Interviewer: The target is bacterial D-aminoacyl-tRNA deacylase: MRAVVQRVSRAEVRVEGERVARIGRGLLVLIGVSREDGEGDAVWLAEKLAGLRIFPDEAGKMGRSVLDVGGAVLTVSQFTLLGDCRKGRRPDFTGAAPAETALPLYERVNAHLREKGVRVETGVFGAHMDVELVNDGPVTLWLDSRV

The starting minibinder is: SEADFKAQAKDGVLIFAQDSPKFTSKEEAIAYLKAMVSAFLERNPSGKDLLKKLSPKIEDGRMVQRYSDIR

Structure prediction before any mutation:
């Protein structure tokens, strides 16, 4: 399971111009589900998202998690994170899980985060979404449960 | 400001971060974004499609990013 994570002071998702989700301070997370992923990959990702110390303390050192700062997580599905460009210029997305398989695992990430006490907002799975954020840093992470 | 770009790999996590410098010019901020995008693609070539959808800019010393047509 792959994710792009960005520390934000704010983020929002729009579908057809309508805002469907918004957070203040927290993490914007784009999630791609692999055909090989299972519940263990979703749990691994949720645990990393909740526990990574990438927020500044009062001294300005990155020693606090999203839980420690009372931040929110905005998750957005993005299957193209499973793109394989090693075989040429055209990305190969056959490693991406079909929607029927991907949706339950994506929802498992959201559910696990909520079980840990993280406030979670979501985009609309499978919709064409426009995402806006203010990168608070900048801080960008690439997460891969199968590395 | 000096680019203190940290790339750390541990247990499937790569961190691309700089401690929040205030950029002294728009040109400096754009150069930093280009360097970050290049370093991201070097480590994560599967992110190429995502970066085509990314529209980064600097507003008031802050990085605003837009992703269009995410699915």
């Amino acid at each position: 399971m792959r994710a792009v994570v960005q520390r934000v002071s704010r983020a929002e998702v729009r579908v057809e111009g309508e805002r469907v989700a918004r957070i203040g301070r927290g993490l914007l997370v784009l999630i791609g589900v692999s055909r090989e992923d299972g519940e263990g990959d979703a749990v691994w990702l949720a645990e990393k998202l909740a526990g990574l110390r990438i927020f500044p303390d009062e001294a300005g050192k990155m020693g606090r998690s999203v839980l420690d700062v009372g931040g929110a997580v905005l998750t957005v599905s993005q299957f193209t994170l499973l793109g394989d460009c090693r075989k040429g210029r055209r990305p190969d997305f056959t490693g991406a899980a079909p929607a029927e398989t991907a949706l339950p695992l994506y929802e498992r990430v959201n559910a696990h985060l909520r079980e840990k006490g993280v406030r979670v907002e979501t985009g609309v799975f499978g919709a064409h979404m426009d995402v806006e954020l203010v990168n608070d840093g900048p801080v960008t992470l690439w997460l891969d449960s199968r590395v | 400001s000096e680019a203190d770009f940290k790339a750390q790999a541990k247990d499937g996590v790569l961190i691309f971060a700089q401690d929040s410098p205030k950029f002294t010019s728009k040109e400096e901020a754009i150069a930093y974004l280009k360097a970050m995008v290049s370093a991201f693609l070097e480590r994560n070539p599967s992110g190429k499609d995502l970066l085509k959808k990314l529209s980064p800019k600097i507003e008031d010393g802050r990085m605003v990013q837009r992703y269009s047509d995410i699915r």

Designer: Structures and outcomes here are computed, not measured: each effect reflects a model's assessment of a predicted interface.

Interviewer: The first candidate is S20K+S68K. Binder loop residue S20 grazes target R7 and G137, while strand residue S68 grazes M129 and D130. What happens?

Designer: The modelled interface improves, and this becomes the parent sequence. K20 only brushes target G137 and P138, and K68 keeps the serine's marginal contacts. Lysine could complement target D130, but no salt bridge appears, so the contacts leave the gain unexplained.

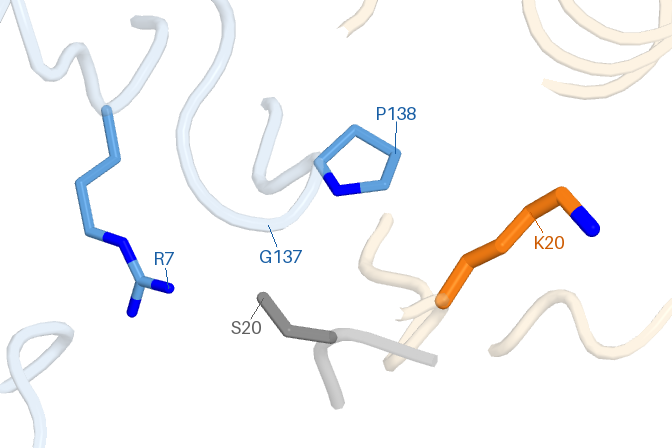
S20K beside target R7, G137 and P138, with the old side chain gray, the new one orange and target residues blue. The close-ups each come from a single predicted structure, whose polar contacts are dashed; only those that persist from model to model count as bonds in the text.

Interviewer: What about G12F+Q65S+R71T? Binder G12 makes a backbone hydrogen bond with target D144, Q65 bonds to Q6, L133 and N135, and terminal R71 lies against G126 and H128.

Designer: The modelled interface deteriorates, leaving no reliable pose. Replacing a flexible loop glycine or shortening two contacting side chains could each be responsible.

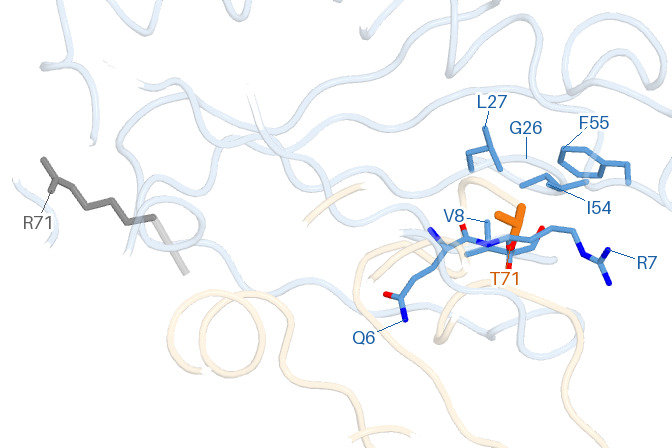
R71T overlaid on the parent's pose, with target Q6, R7, V8, I54 and F55.

Interviewer: Next is F16L+S46T+D49Q. Binder F16 pairs its backbone with target T140. In the third helix, S46 touches target L81 and G83, and D49 skims T80, P91 and F93.

Designer: These edits are predicted to diminish binding. L16 keeps the backbone bond, T46 adds a hydrogen bond to target R2, and Q49 rests on P91 and F93. Binder P45 loses target C85, but the cause is unclear. Extra contacts need not mean a better fit.

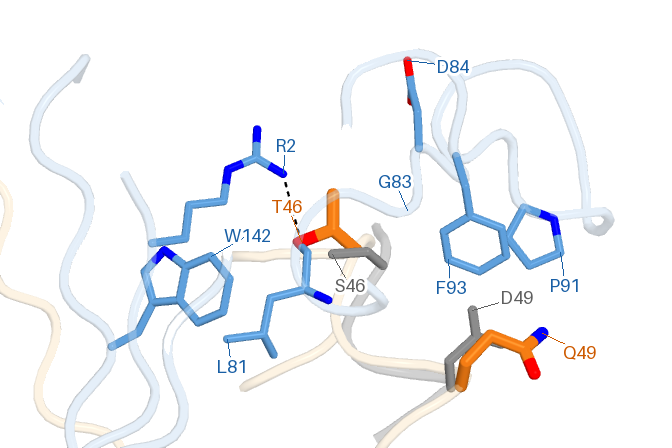
S46T and D49Q near target R2, L81, G83, P91 and F93.

Interviewer: And L50I+M63N+R71Q? Binder L50 lightly touches target V4 and L30, M63 sits against N135 and P138, and R71 still meets G126 and H128.

Designer: The modelled interface deteriorates sharply, with no dependable placement. Isoleucine's branching may suit the helix less well, and glutamine removes the terminal arginine's charge, but the effects cannot be separated.

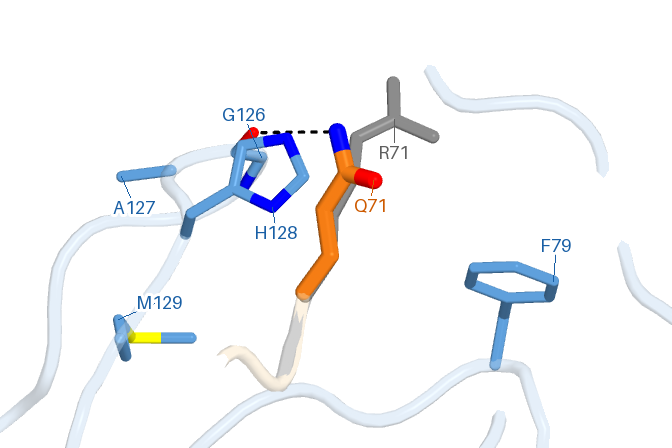
R71Q with target F79, G126, A127, H128 and M129.

Interviewer: Take Y32W+N44G+D49L+Y67E. Binder Y32 rests on target P138, N44 on W142, and D49 is barely engaged. Y67 hydrogen-bonds to target Q6 and covers L28, L30, V131 and L133.

Designer: Predicted binding falls steeply, and the pose is uncertain. Putting a charge where tyrosine covers a hydrophobic patch looks costly, though the other edits may contribute.

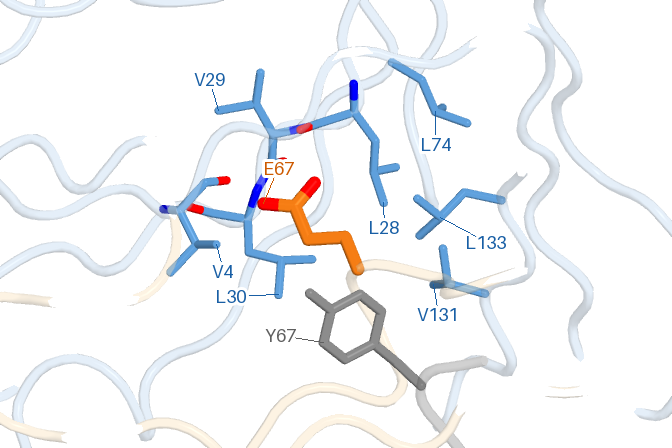
Y67E overlaid on the parent's pose, with target L28, L30, V131 and L133.

Interviewer: How does L14Q+N44D+P45A+I70V fare? Binder L14 pairs its backbone with target W142, N44 touches that tryptophan, P45 touches C85, and strand residue I70 nestles against V76, M129 and V131.

Designer: It is predicted to boost binding and becomes the parent sequence. Q14 adds side-chain contact with target W142, while D44 leaves it. A45 fits against target G83, D84, P91 and F93, and V70 adds Q78. The binder's first helix also engages target I54 and M62. Smaller residues at 45 and 70 may allow closer seating, but no edit is isolated.

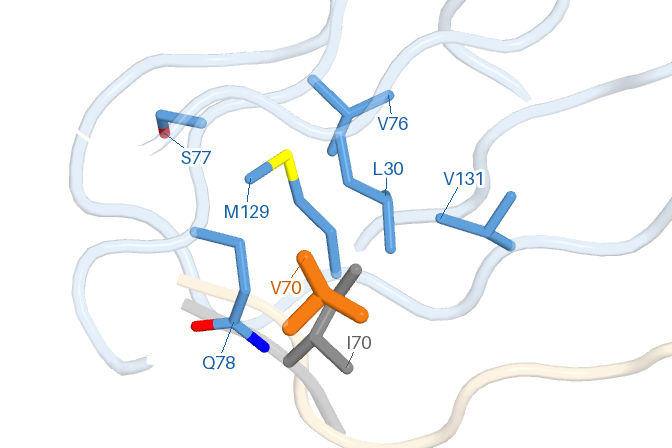
I70V among target V76, Q78, M129 and V131.

Interviewer: Now F23V+F40M. Binder loop residue F23 grazes target P138, and F40, in the second helix, spans T140, L141 and W142.

Designer: The modelled interface deteriorates badly. V23 contacts target P138, but M40 retains only W142, and binder K57 and E59 lose their salt bridges to target E132 and R10. Changing both phenylalanines this way may shift the binder's own packing.

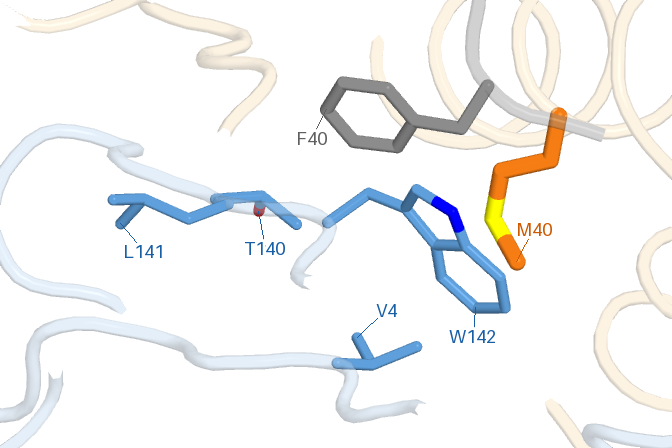
F40M beside target T140, L141 and W142.

Interviewer: What of Y32F+V64L+K68R? Binder Y32 lies on target P138, V64 lies on E132, and K68 skirts M129 and D130.

Designer: Predicted binding drops greatly, and no convincing pose emerges. Even conservative edits can matter: phenylalanine lacks tyrosine's hydroxyl, and leucine favors strands less than valine. Neither explanation is established here.

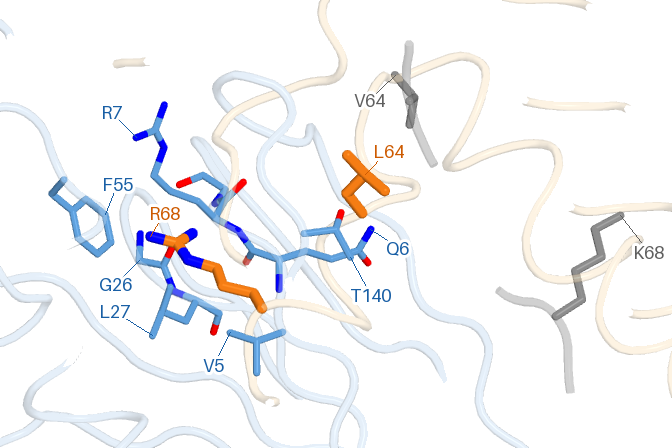
V64L and K68R overlaid on the parent's pose, with target Q6, R7, F55 and T140.

Interviewer: Consider F40L+S46A. Binder F40 still spans target T140 through W142, and S46 touches L81.

Designer: The modelled interface improves, giving a new parent sequence. L40 keeps target T140 and W142, and A46 keeps L81, so an aromatic ring at 40 is dispensable. With no contacts gained, the benefit may come from leucine and alanine both favoring helices.

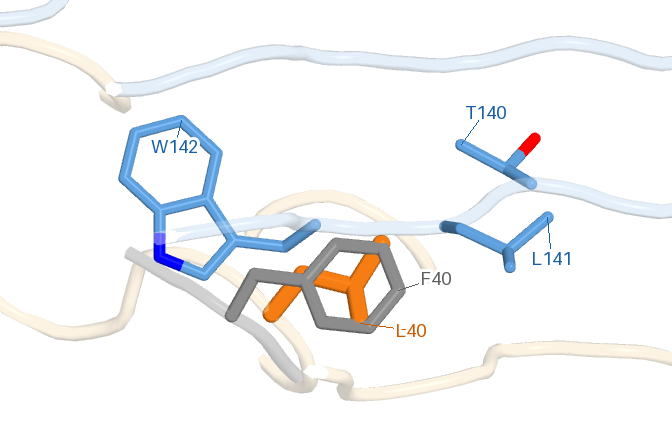
F40L beside target T140, L141 and W142.

Interviewer: Then F23L+M63A+Q65M? Binder F23 rests on target P138, and M63 brushes L133 through N135. Q65 hydrogen-bonds to target Q6 and N135, and pairs with and lies against L133.

Designer: This is predicted to boost binding, so it becomes the parent sequence. L23 keeps target P138, and A63 stays peripheral. M65 gives up the side-chain hydrogen bonds but holds target L133, a natural hydrophobic partner. Binder Y32 gains hydrogen bonds to target T140, and V13 reaches L52. The gain may reflect this joint readjustment.

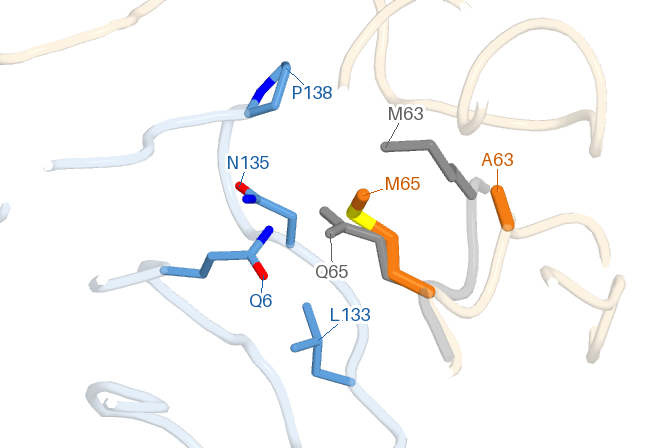
Q65M and M63A near target Q6, L133, N135 and P138.

Interviewer: What does F16I+V70I do? Binder F16 pairs with target T140, while V70 fits against Q78, M129 and V131.

Designer: The modelled interface deteriorates markedly. I16 adds packing against target T140 through W142, and I70 keeps valine's partners. However, binder D4 loses target M62, and Y32 loses its bond to the T140 backbone. The altered strands may displace these helix contacts.

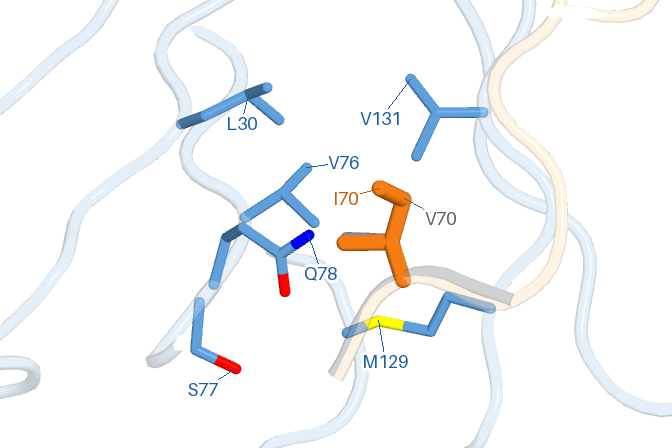
V70I among target Q78, M129 and V131.

Interviewer: And Q14V+I15M, in the first strand? Binder Q14 lies along target W142, and I15 touches L141.

Designer: The pair is predicted to diminish binding. V14 keeps only the backbone bond to target W142. M15 reaches additionally to target M62 and V139, while binder D4 loses M62 and F5 loses I54. Valine seems too short to cover the tryptophan, and methionine may crowd the first helix.

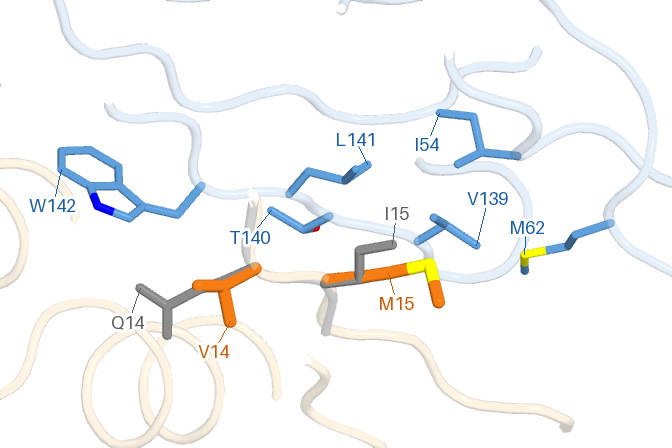
I15M and Q14V with target I54, M62, L141 and W142.

Interviewer: Next comes L40Y+E59K+M65L. Binder L40 touches target W142, E59 forms a salt bridge with R10, and M65 lies on L133.

Designer: Predicted binding suffers heavily, with no trustworthy pose. Reversing the charge opposite target R10 should turn attraction into repulsion, though the bulkier tyrosine or branched leucine could also fit poorly.

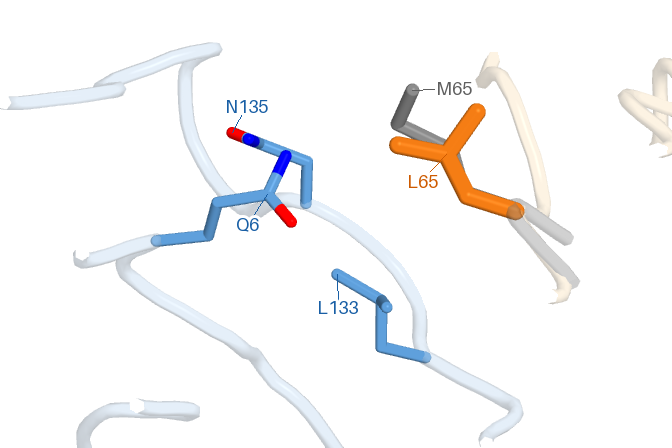
M65L near target Q6, L133 and N135.

Interviewer: How about F5W+Q14W+V70L+R71L? Binder F5 sits against target I54, M62 and V139, Q14 against W142, and V70 against Q78, M129 and V131. R71 pairs its backbone with target Q78 and F79.

Designer: The modelled interface deteriorates severely. W14 adds target V147, but W5 retains only M62. L70 shifts toward target L30, and L71 loses both backbone bonds despite still touching F79 and H128. Added hydrophobic bulk seems to unseat both ends of the binder.

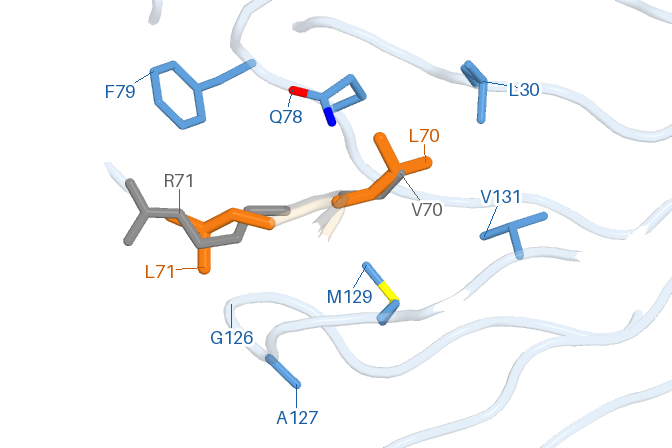
V70L and R71L with target L30, Q78, F79, M129 and V131.

Interviewer: What happens with A45L+D49N? Binder A45 tucks against target G83, D84, C85 and P91, and D49 hydrogen-bonds to T80.

Designer: These are predicted to diminish binding greatly. L45 contacts target D84 through R86, losing G83 and P91. N49 bonds to the target's T80 backbone, and binder R71 loses its bond to Q78. Leucine may be too large for alanine's niche, although the lost charge at 49 could matter too.

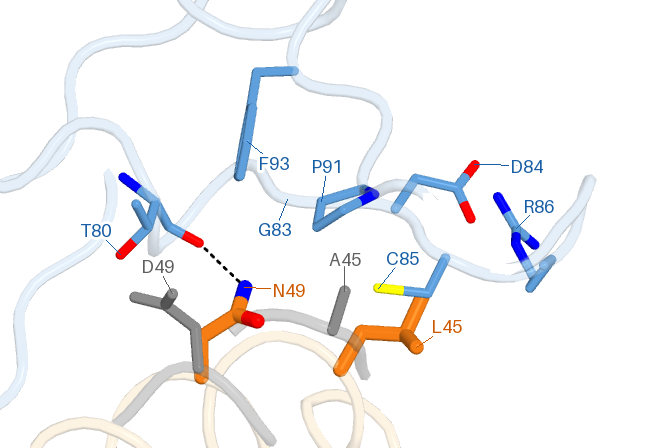
A45L and D49N near target T80, G83, C85, R86 and P91.

Interviewer: And I15M+F16I+G47A? Binder I15 touches target L141, F16 pairs with T140, and helix residue G47 has no consistent partner.

Designer: The modelled interface deteriorates. M15 again reaches target M62, I16 contacts T140 through W142, and A47 stays unengaged. Binder F5 trades target M62 and V139 for L141, and Q14 loses its packing on W142. The new strand contacts probably compete with existing ones.

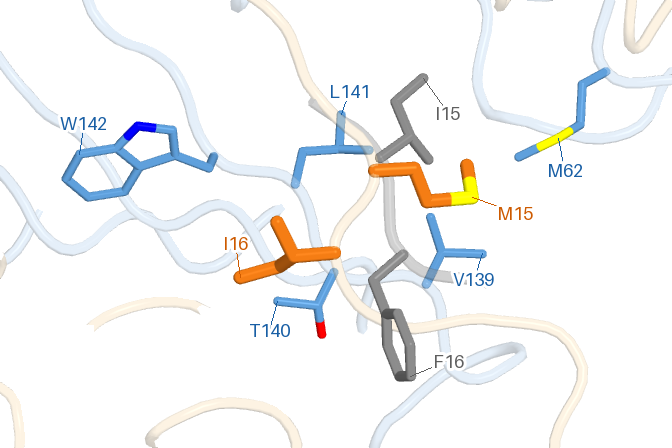
F16I and I15M with target M62, V139, T140, L141 and W142.

Interviewer: What about V13M+V70I? Binder V13 meets target K48, L52 and L143, and V70 meets Q78, M129 and V131.

Designer: A large loss of binding is predicted. M13 loses target K48, while I70 keeps the same neighbors. Binder Q8, L50 and Y67 lose packing against target L52, V4 and Q6, respectively, suggesting that the larger side chains loosen the wider fit.

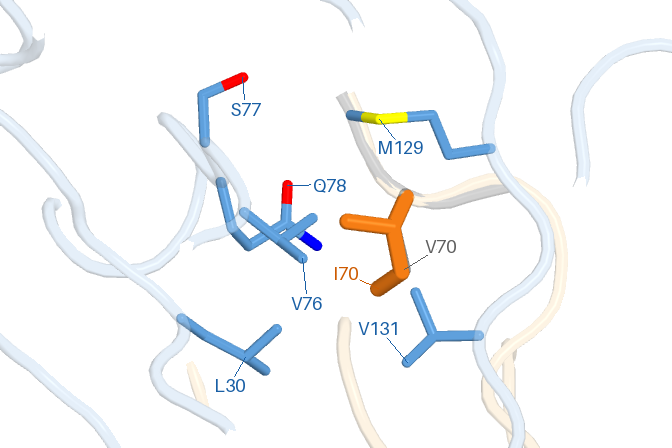
V70I with target L30, V76, Q78, M129 and V131.

Interviewer: And Q14V+V70I? Binder Q14 covers target W142, with V70 still against Q78, M129 and V131.

Designer: The modelled interface deteriorates. V14 again loses side-chain contact with target W142, and the first helix loses the same contacts as before. I70 gains no partners. Every candidate restoring isoleucine at 70 does worse, which suggests valine fits better, though that edit never appears alone.

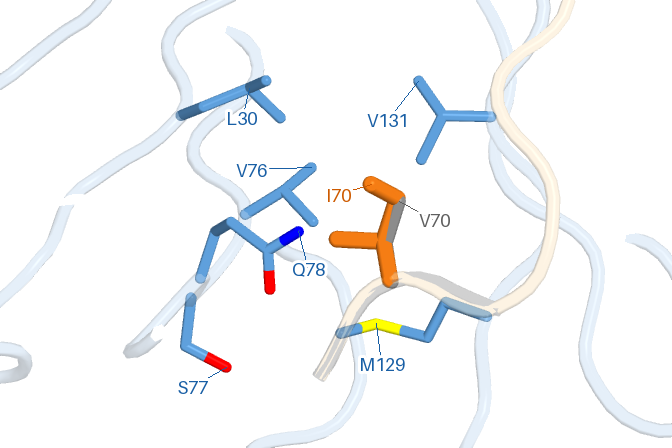
V70I beside target V76, S77, Q78, M129 and V131.

Interviewer: Which design comes out best overall?

Designer: The parent sequence carrying S20K+S68K, L14Q+N44D+P45A+I70V, F40L+S46A and F23L+M63A+Q65M. Its modelled interface is confident and far better than the starting one.

Its sequence is: SEADFKAQAKDGVQIFAQDKPKLTSKEEAIAYLKAMVSALLERDAAGKDLLKKLSPKIEDGRAVMRYKDVR

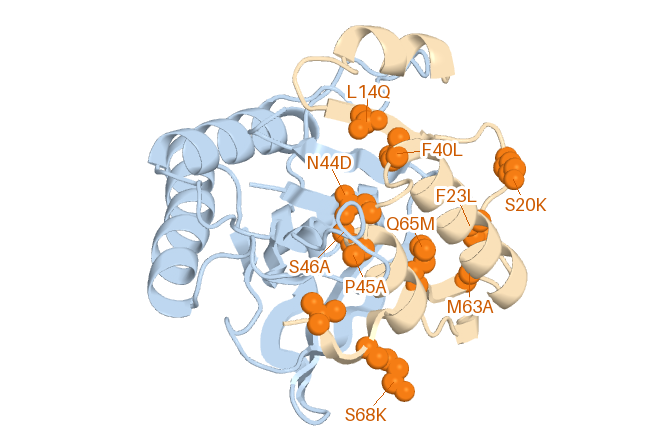
The final complex, with the target pale blue, the binder pale orange and side chains differing from the start as orange spheres.

Interviewer: What does this target want from a binder?

Designer: The predictions favor backbone pairing along two target stretches: binder positions 12, 14 and 16 with D144, W142 and T140, and positions 65 to 70 with L133 through M129. Binder R71 anchors the end against target Q78, F79 and H128.

Around that framework, they favor closely fitted hydrophobic residues: binder F5 on target I54 and M62, V13 on L52 and L143, I15 on L141, L40 on W142, M65 on L133, and V70 on M129 and V131. Binder Q14 has the reach for target W142, while small alanines at 45 and 46 suit the target surface from L81 to P91.

Favored polar contacts join binder Y32, D49 and Y67 to target T140, T80 and Q6, respectively, and binder D44, K57 and E59 form salt bridges with target R2, E132 and R10.

Since edits always come in groups, individual preferences remain inferences. On balance, the predictions argue against extra bulk at binder positions 5, 13, 45 and 70, a charge at 67, charge reversal at 59, replacing R71, and adding strand contacts at the expense of the first helix.